A binder at this site on a bacterial antibiotic biosynthesis monooxygenase faces mixed chemistry: flat aromatic rings lie beside flexible, positively charged lysines, on a surface formed by both helix and strand. The binder here is an antibody Fv. All structures and binding effects described are computed, and none is measured.

Target: MTHVLAVSTVTDDGAFWQALKKAYAQLPKGAKWKLAVASKDGGKAVNVLTHDSVHSVREFFEAHAGAHATTEYFEADAANAVGLPR

Starting design: VH: QVQLVESGGGVVRPGRSLRLSCAASGFTFSSYSMNWVRQAPGKGLEWVAYINNDGSKKYYRDSVKGRFTISRDDSKNTLYLQMNSLRTEDTAVYYCARNEILKDMIIFFDLGLDVWGLGTTVTVSS VL: DIVMTQSPLSLSVTPGEPASISCRSSQSSPNGDPGVIVDWYLQKPGHSPQLLIYLITKRASGVPDRFSGSGSGTEYTLKISRVEAEDVGVYYCMQDGIHPYTFGQGTKLEIK

Structure prediction before any mutation:
């Protein structure tokens, strides 16, 4: 399982989080949503998901939220992370 | 245990006001969005109003906008519904209900209504 | 407002047999995203409603695994794999993807 850090610059805050709520309802088998947090102004968001690869997370995240944000994806250093939910 | 208890219902004539209260216990009230849902006698459920955890967002069904006001007092763990200009069609049992949140990490998503009170009855009749 | 339409409105089931209740939304999503978010509730006679299913497919705490939810787009379904006597009551779908939240009209389930 790969931990993926999704860092979004959000263009429509309401639409973005509504899309992510629907995406959470449709998580692929074996995927987990470890973290979701937004800046107070709604312009930035960080999400950490686990799945098979960075590519599989990117495909999923873009399919649901790509119209509402520009997102960069990174493999997270989960072994050295503090505060990630199990 | 997690509990919601409504009060303040009664029998009133059209045009009058009532204030409903919902006392919360057994959970951190300030972390949760709250709702009022009503049920007319022999009828189905009808969502009435919503307030988010910090009170910054409130939503109402169209038929009560301008007449009803949802509010919360987190220091008293209490949700309120101020109902003004009551009409006969407002006759119902009124429930308060809590949105669930993800227990293991994410609290910004409002999930389903996982805790309900027993309801308080409002009757508006001439 | 999104209208949620349930069918059937009444259902009579022999204990141990499956049951299925459907809920149709008046639209998929006002902002072009896939589907709506649907929860399912049971109101037993003389009781407050209780949450069964949230986020279309997820069972609430304490809900038996004979209950399952599914759906996408405008069509959503609650299934009970084997109906038991304690399952009697009125079942409601509700969409909570967008305000205002809206309930279906309810489906009364009875035991034969």
């Amino acid at each position: 399982m790969t931990h993926v850090l999704a860092v979004s610059t959000v263009t429509d805050d309401g639409a973005f989080w509504q899309a992510l709520k629907k995406a959470y309802a449709q998580l692929p088998k074996g995927a987990k949503w470890k973290l979701a947090v937004a800046s107070k102004d709604g312009g930035k968001a960080v999400n950490v998901l686990t799945h098979d690869s960075v590519h599989s997370v990117r495909e999923f995240f873009e399919a649901h939220a790509g119209a509402h944000a520009t997102t960069e994806y990174f493999e997270a250093d989960a072994a050295n992370a503090v505060g990630l939910p199990r | 245990q997690v509990q919601l208890v409504e009060s303040g219902g009664g029998v009133v004539r059209p045009g009058r006001s009532l204030r409903l209260s919902c006392a919360a216990s057994g959970f951190t009230f300030s972390s949760y969005s709250m709702n009022w849902v009503r049920q007319a006698p022999g009828k189905g459920l009808e969502w009435v109003a919503y307030i988010n955890n910090d009170g910054s967002k409130k939503y109402y069904r169209d038929s009560v906008k301008g007449r009803f006001t949802i509010s919360r007092d987190d220091s008293k763990n209490t949700l309120y519904l101020q109902m003004n200009s009551l009409r006969t069609e407002d006759t119902a049992v009124y429930y308060c209900a809590r949105n669930e949140i993800l227990k293991d990490m994410i609290i910004f998503f409002d999930l389903g209504l996982d805790v309900w009170g027993l309801g308080t009855t409002v009757t508006v009749s001439s | 407002d999104i209208v949620m339409t349930q069918s059937p409105l009444s259902l009579s089931v022999t204990p141990g047999e499956p049951a299925s209740i459907s809920c149709r939304s008046s639209q998929s999503s006002p902002n072009g995203d896939p589907g709506v978010i649907v929860d399912w509730y049971l109101q037993k006679p003389g009781h407050s409603p209780q949450l069964l299913i949230y986020l279309i497919t997820k069972r609430a705490s304490g809900v038996p695994d004979r209950f399952s939810g599914s759906g996408s787009g405008t069509e959503y379904t609650l299934k009970i794999s084997r109906v038991e006597a304690e399952d009697v009551g009125v079942y409601y779908c509700m969409q909570d993807g967008i305000h205002p939240y809206t309930f279906g009209q309810g489906t009364k389930l009875e035991i034969k």

Heavy- and light-chain residues carry the prefixes H: and L:, and target residues have none. Numbering is sequential along each chain. Each variant is compared with its parent, the best design so far.

## Variant 1

With H:Phe109 to Lys and L:Asp33 to Thr, the predicted grip is no tighter or looser, and the parent stays. Position H:109 gives up packing against Trp17, Leu20, Lys21 and Tyr24, while L:33 trades His68 for Ala19 and Lys22. The binder repositions, bringing H:Ile107 onto Trp17 and H:Phe108 onto Leu20 and Lys21, which may compensate.

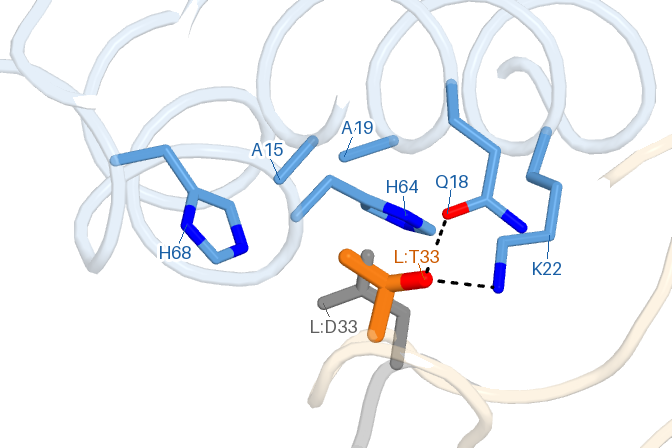
L:Asp33 (gray) to Thr (orange), with target residues including Ala19, Lys22 and His68 in blue. In every panel, a dashed line is a polar contact in that particular model; only those that persist from model to model count as bonds in the text.

## Variant 2

After H:Leu102 to Pro and L:Ile37 to Val, the binder is expected to gain affinity, and both are carried forward. The valine keeps its packing against Lys21 and Lys22, while the proline largely withdraws from Tyr24. The contacts do not explain the gain, though proline may stiffen CDR-H3.

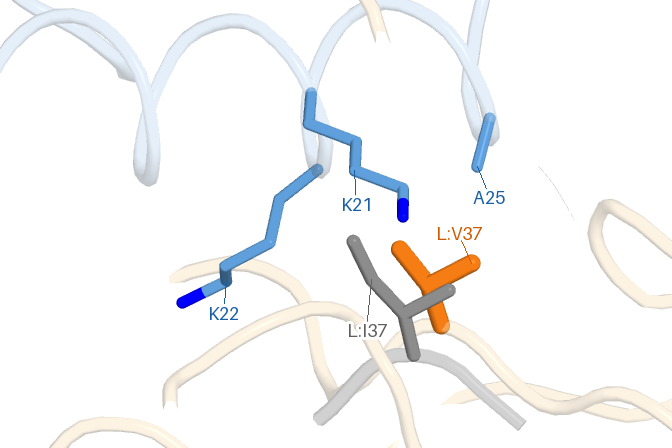
L:Ile37 to Val, with Lys21, Lys22 and Ala25.

## Variant 3

The variant with H:Leu111 to Gln and L:Tyr101 to Asn is predicted to bind worse and is dropped. H:111 loses only a glancing contact with Lys21, and L:101 makes no lasting contact in either form. The original residues may instead support the binder's own loops.

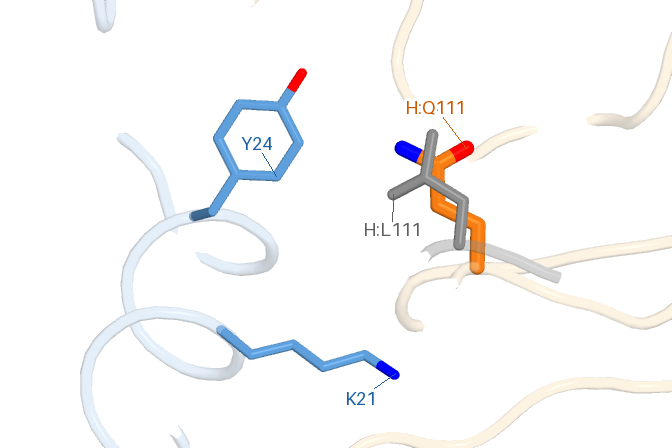
H:Leu111 to Gln, with Lys21 and Tyr24.

## Variant 4

As modelled, H:Asp104 to Ser with H:Asp110 to Gly decreases binding, so the parent stands. H:104 remains peripheral, and H:110 keeps its backbone hydrogen bond to Lys21. The loss may reflect a more flexible loop or less negative charge near the target's lysines.

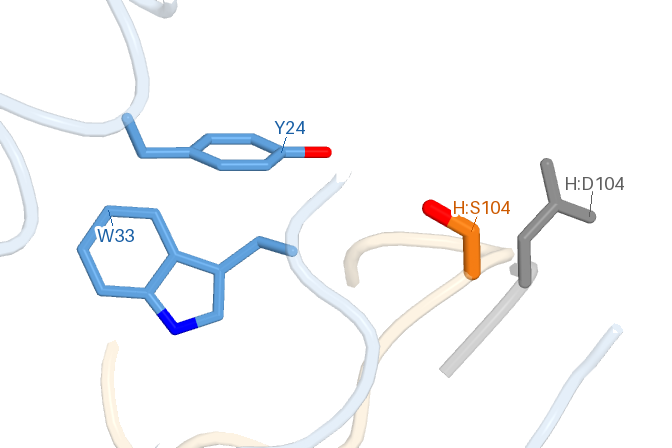
H:Asp104 to Ser, with Tyr24 and Trp33.

## Variant 5

With H:Met105 to Leu and L:Leu55 to Ile, computed affinity declines, and neither is kept. H:105 still lies against Tyr24 and Trp33, and L:55 against Tyr24 and Ala25, so the contacts leave the decline unexplained.

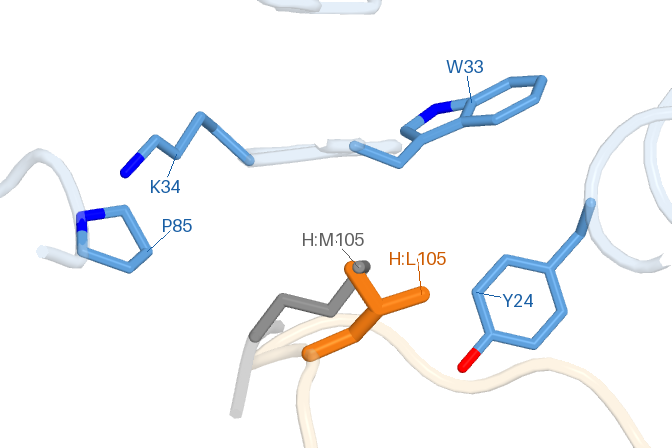
H:Met105 to Leu, with Tyr24, Trp33, Lys34 and Pro85.

## Variant 6

With H:Phe109 to Tyr and L:Asp96 to Ile, the predicted grip is far looser, and the parent stays. No reliable bound structure emerges, so the new contacts are unknown. Isoleucine cannot keep the aspartate's salt bridge to Lys21, and a hydroxyl may fit poorly where the phenylalanine meets Trp17, Leu20, Lys21 and Tyr24.

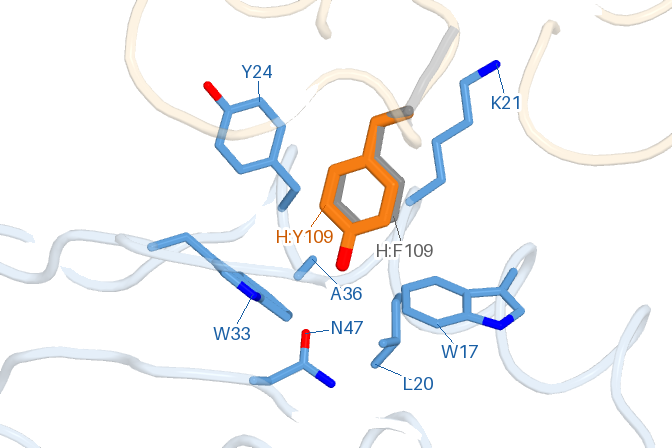
H:Phe109 to Tyr, with Trp17, Leu20, Lys21 and Tyr24.

## Variant 7

After H:Asp54 to Gln and H:Lys57 to Arg, expected affinity matches that of the parent, which is retained. These CDR-H2 positions lose their salt bridges to Lys40 and Asp13, respectively. Either the bridges contribute little, or new H:Ile106 contacts with the Lys34 backbone and Pro85 offset them.

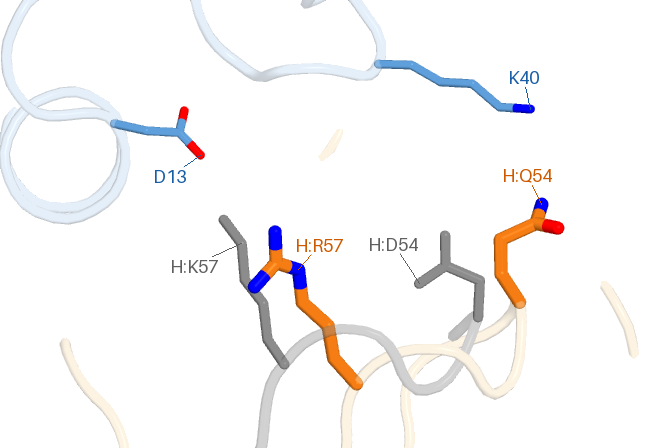
H:Asp54 to Gln and H:Lys57 to Arg, with Asp13 and Lys40.

## Variant 8

In the model, H:Met105 to Val with H:Phe108 to Asn increases binding, giving a new parent. H:105 eases away from Tyr24 and Trp33, and H:108 leaves Trp17. Between them, H:Ile106 gains a backbone hydrogen bond with Lys34 and packing against Pro85, while H:Ile107 reaches Trp33. Smaller neighbours may let these isoleucines settle along the target's strand.

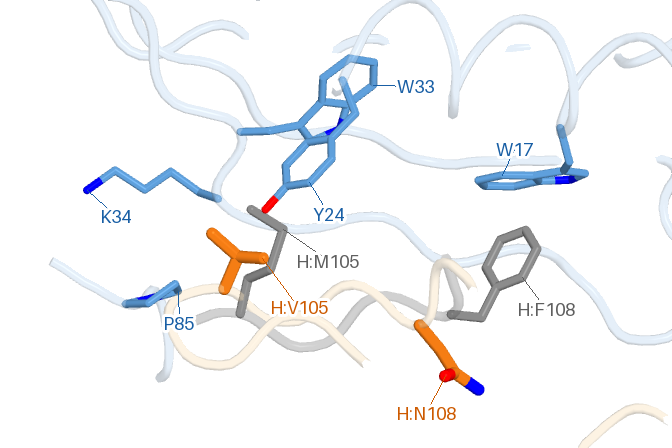
H:Met105 to Val and H:Phe108 to Asn, with Trp17, Tyr24 and Trp33.

## Variant 9

With H:Ile107 to Trp and L:Leu55 to Phe, computed affinity falls sharply, and both are discarded. The tryptophan exchanges Tyr24, Trp33 and Leu35 for Trp17 and Val37, while L:Phe55 adds contact with Lys21. H:Ile106 loses its backbone bonds to Lys34 and Ala36, suggesting that added bulk pries the loop from the strand.

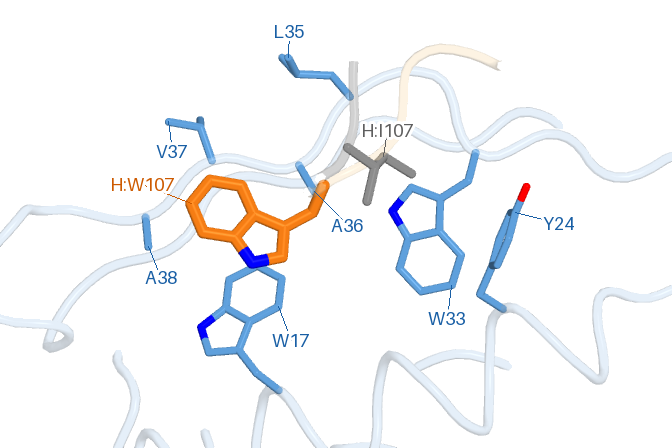
H:Ile107 to Trp, with Trp17, Trp33, Ala36 and Val37.

## Variant 10

With H:Asp104 to Lys and H:Ile107 to Val, the modelled grip is looser, and the parent stands. The shorter valine retains Trp33 and Ala36 but loses Tyr24 and Leu35. H:104 only grazes Pro85 in either form, although its reversed charge could also contribute.

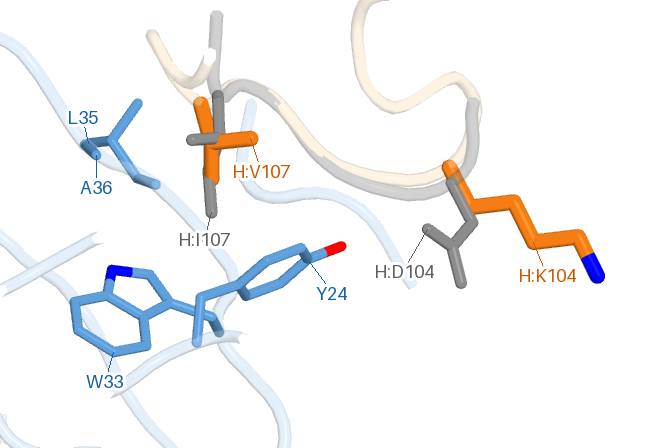
H:Asp104 to Lys and H:Ile107 to Val, with Tyr24, Trp33, Leu35 and Ala36.

## Variant 11

After L:Gly35 to Ser, the binder shows a predicted gain in affinity and becomes the parent. The glycine only brushes Lys22, whereas serine rests against Gln18 on the helix. This lone substitution may help by adding contact or by steadying CDR-L1.

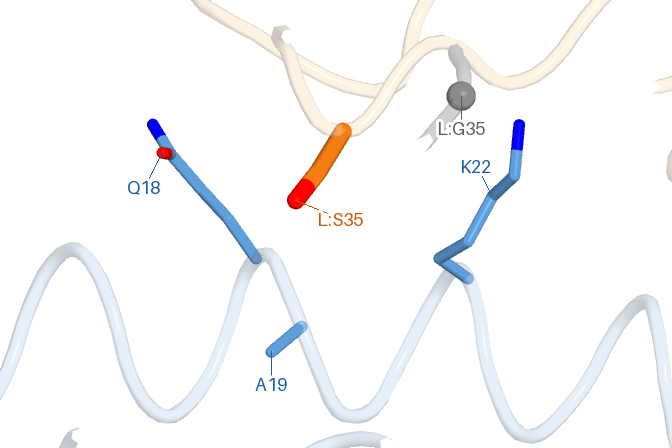
L:Gly35 to Ser, with Gln18, Ala19 and Lys22, the old binder overlaid on the new pose.

## Variant 12

The variant with H:Val105 to Tyr and H:Leu111 to Phe is predicted to bind far worse and is dropped. H:Tyr105 keeps Pro85 but loses Lys34, and H:Phe111 now presses against Tyr24 as H:Pro102 leaves it. The backbone bond from H:Ile106 to Lys34 and the H:Ile107 contact with Leu35 also disappear, consistent with crowding by the rings.

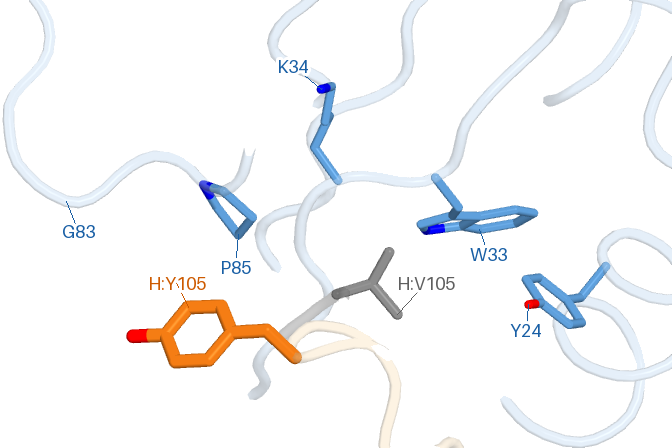
H:Val105 to Tyr, with Trp33, Lys34 and Pro85.

## Variant 13

As modelled, H:Ile107 to Phe with L:Asp96 to Leu greatly decreases binding, and neither is kept. Like tryptophan, phenylalanine abandons Tyr24, Trp33 and Leu35 for Trp17 and Val37, and H:Ile106 loses its backbone bond to Ala36. L:Leu96 keeps the backbone bond to Lys21 but forfeits the salt bridge. Either change could account for the loss.

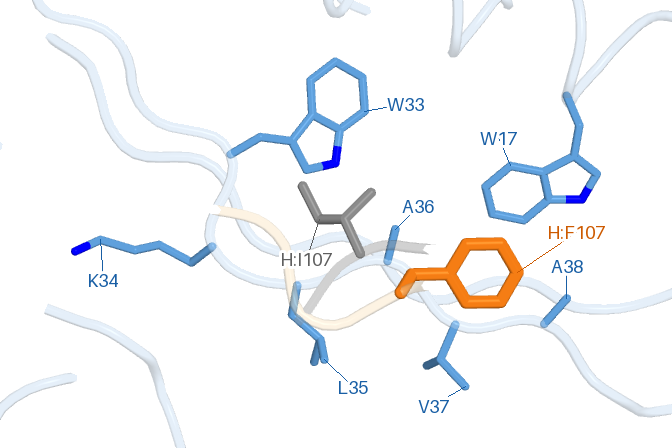
H:Ile107 to Phe, with Trp17, Trp33, Ala36 and Val37.

## Variant 14

With H:Ile107 to Gly and L:Gly97 to Leu, computed affinity is on par with the parent, which stays. Glycine surrenders the isoleucine's packing, but L:Leu97 spreads over Gln18, Lys21 and Lys22, where its predecessor makes scant contact. H:Val105 also picks up Tyr24 and Trp33, so gains and losses may cancel.

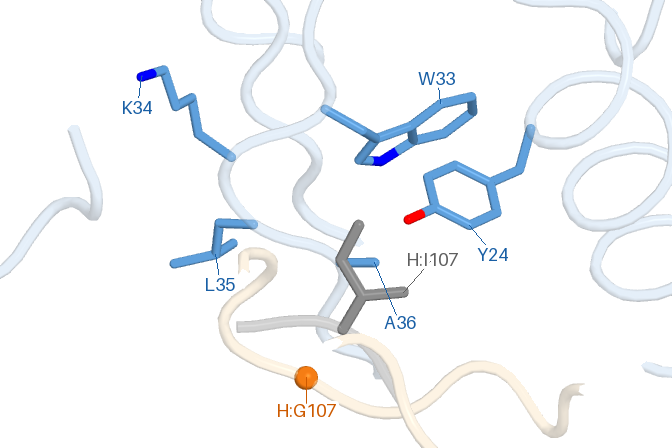
H:Ile107 to Gly, with Tyr24, Trp33, Leu35 and Ala36.

## Variant 15

With H:Ile106 to Asp and H:Phe109 to Val, the predicted grip is much looser, and both are discarded. Aspartate loses the Leu35 packing and the Lys34 backbone bond, and places a charge beside nonpolar Pro85. Valine reaches Lys21 and Tyr24 but no longer Trp17 or Leu20. Reduced hydrophobic burial is a likely cause.

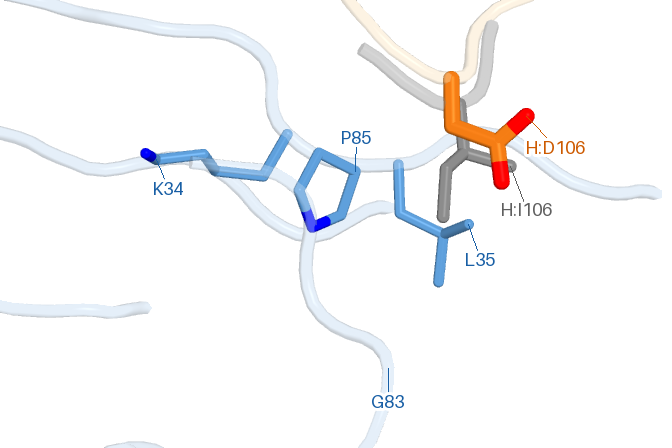
H:Ile106 to Asp, with Lys34, Leu35 and Pro85.

## Variant 16

After L:Ser35 to Asp and L:Val36 to Asp, a large loss in affinity is expected, and the parent stands. L:35 leaves Gln18, and Lys22 loses its hydrogen bonds to the L:36 backbone and framework residue L:Tyr76. Despite the nearby positive charge, adjacent aspartates may repel each other and distort CDR-L1.

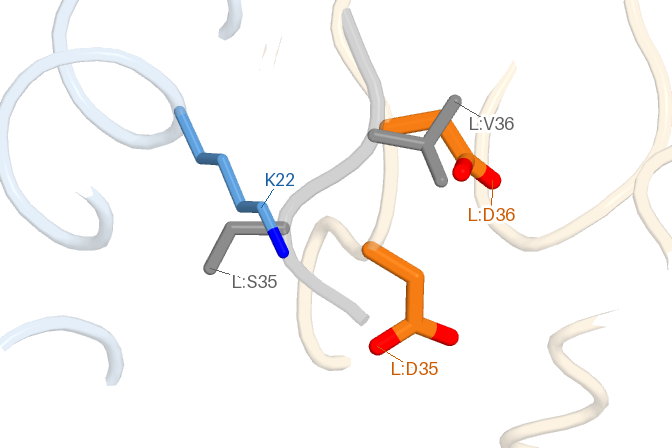
L:Ser35 to Asp and L:Val36 to Asp, with Lys22, the old binder overlaid on the new pose.

## Variant 17

The variant with L:Ser35 to Ala and L:Gly97 to Leu is predicted to bind about as well and is not adopted. L:35 moves from Gln18 to Lys22, and L:Leu97 again covers Gln18, Lys21 and Lys22. Lys22 gains a salt bridge with L:Asp33 but loses L:Val36 and L:Val37, apparently an even exchange.

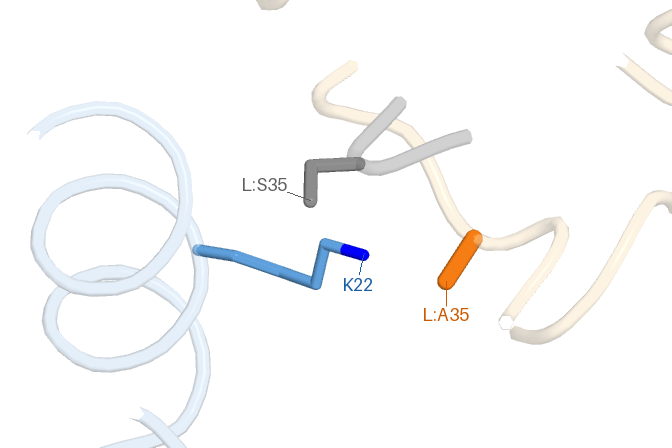
L:Ser35 to Ala, with Lys22, the old binder overlaid on the new pose.

## Final design

The best design is variant 11, predicted to bind far better than the start. It carries H:Pro102, H:Val105, H:Asn108, L:Ser35 and L:Val37, and its interface is modelled with confidence.

Final sequence: VH: QVQLVESGGGVVRPGRSLRLSCAASGFTFSSYSMNWVRQAPGKGLEWVAYINNDGSKKYYRDSVKGRFTISRDDSKNTLYLQMNSLRTEDTAVYYCARNEIPKDVIINFDLGLDVWGLGTTVTVSS VL: DIVMTQSPLSLSVTPGEPASISCRSSQSSPNGDPSVVVDWYLQKPGHSPQLLIYLITKRASGVPDRFSGSGSGTEYTLKISRVEAEDVGVYYCMQDGIHPYTFGQGTKLEIK

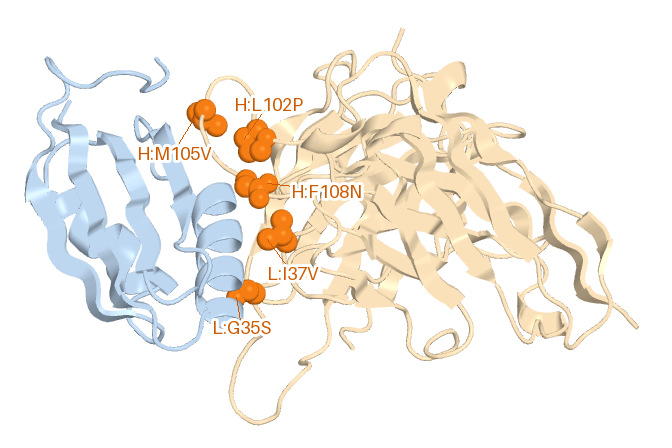
The final complex, with the target pale blue, the binder pale orange and the side chains that differ from the start as orange spheres.

## What the target wants

The predictions favor a CDR-H3 that pairs with the target's strand and covers the adjoining nonpolar surface. H:Ile106 bonds to the backbone of Lys34 and Ala36, H:Ile107 spans Tyr24, Trp33, Leu35 and Ala36, and H:Phe109 lies across the helix from Trp17 to Tyr24. Compact residues at H:102, H:105 and H:108 suit this arrangement. On the light chain, the favored design has an acidic L:Asp96 for Lys21, a small L:Ser35 by Gln18, hydrogen bonds from L:Val36 and L:Tyr76 to Lys22, and aliphatic L:Val37 and L:Leu55 against the helix.

The predictions disfavor aromatic residues at H:105 or H:107, aspartate at H:106 or at both L:35 and L:36, and nonpolar replacements for L:Asp96. These cautions all come from paired substitutions, so individual blame is uncertain. Removing the side chain at H:107 or the ring at H:109 can be tolerated, seemingly when other residues take over the packing.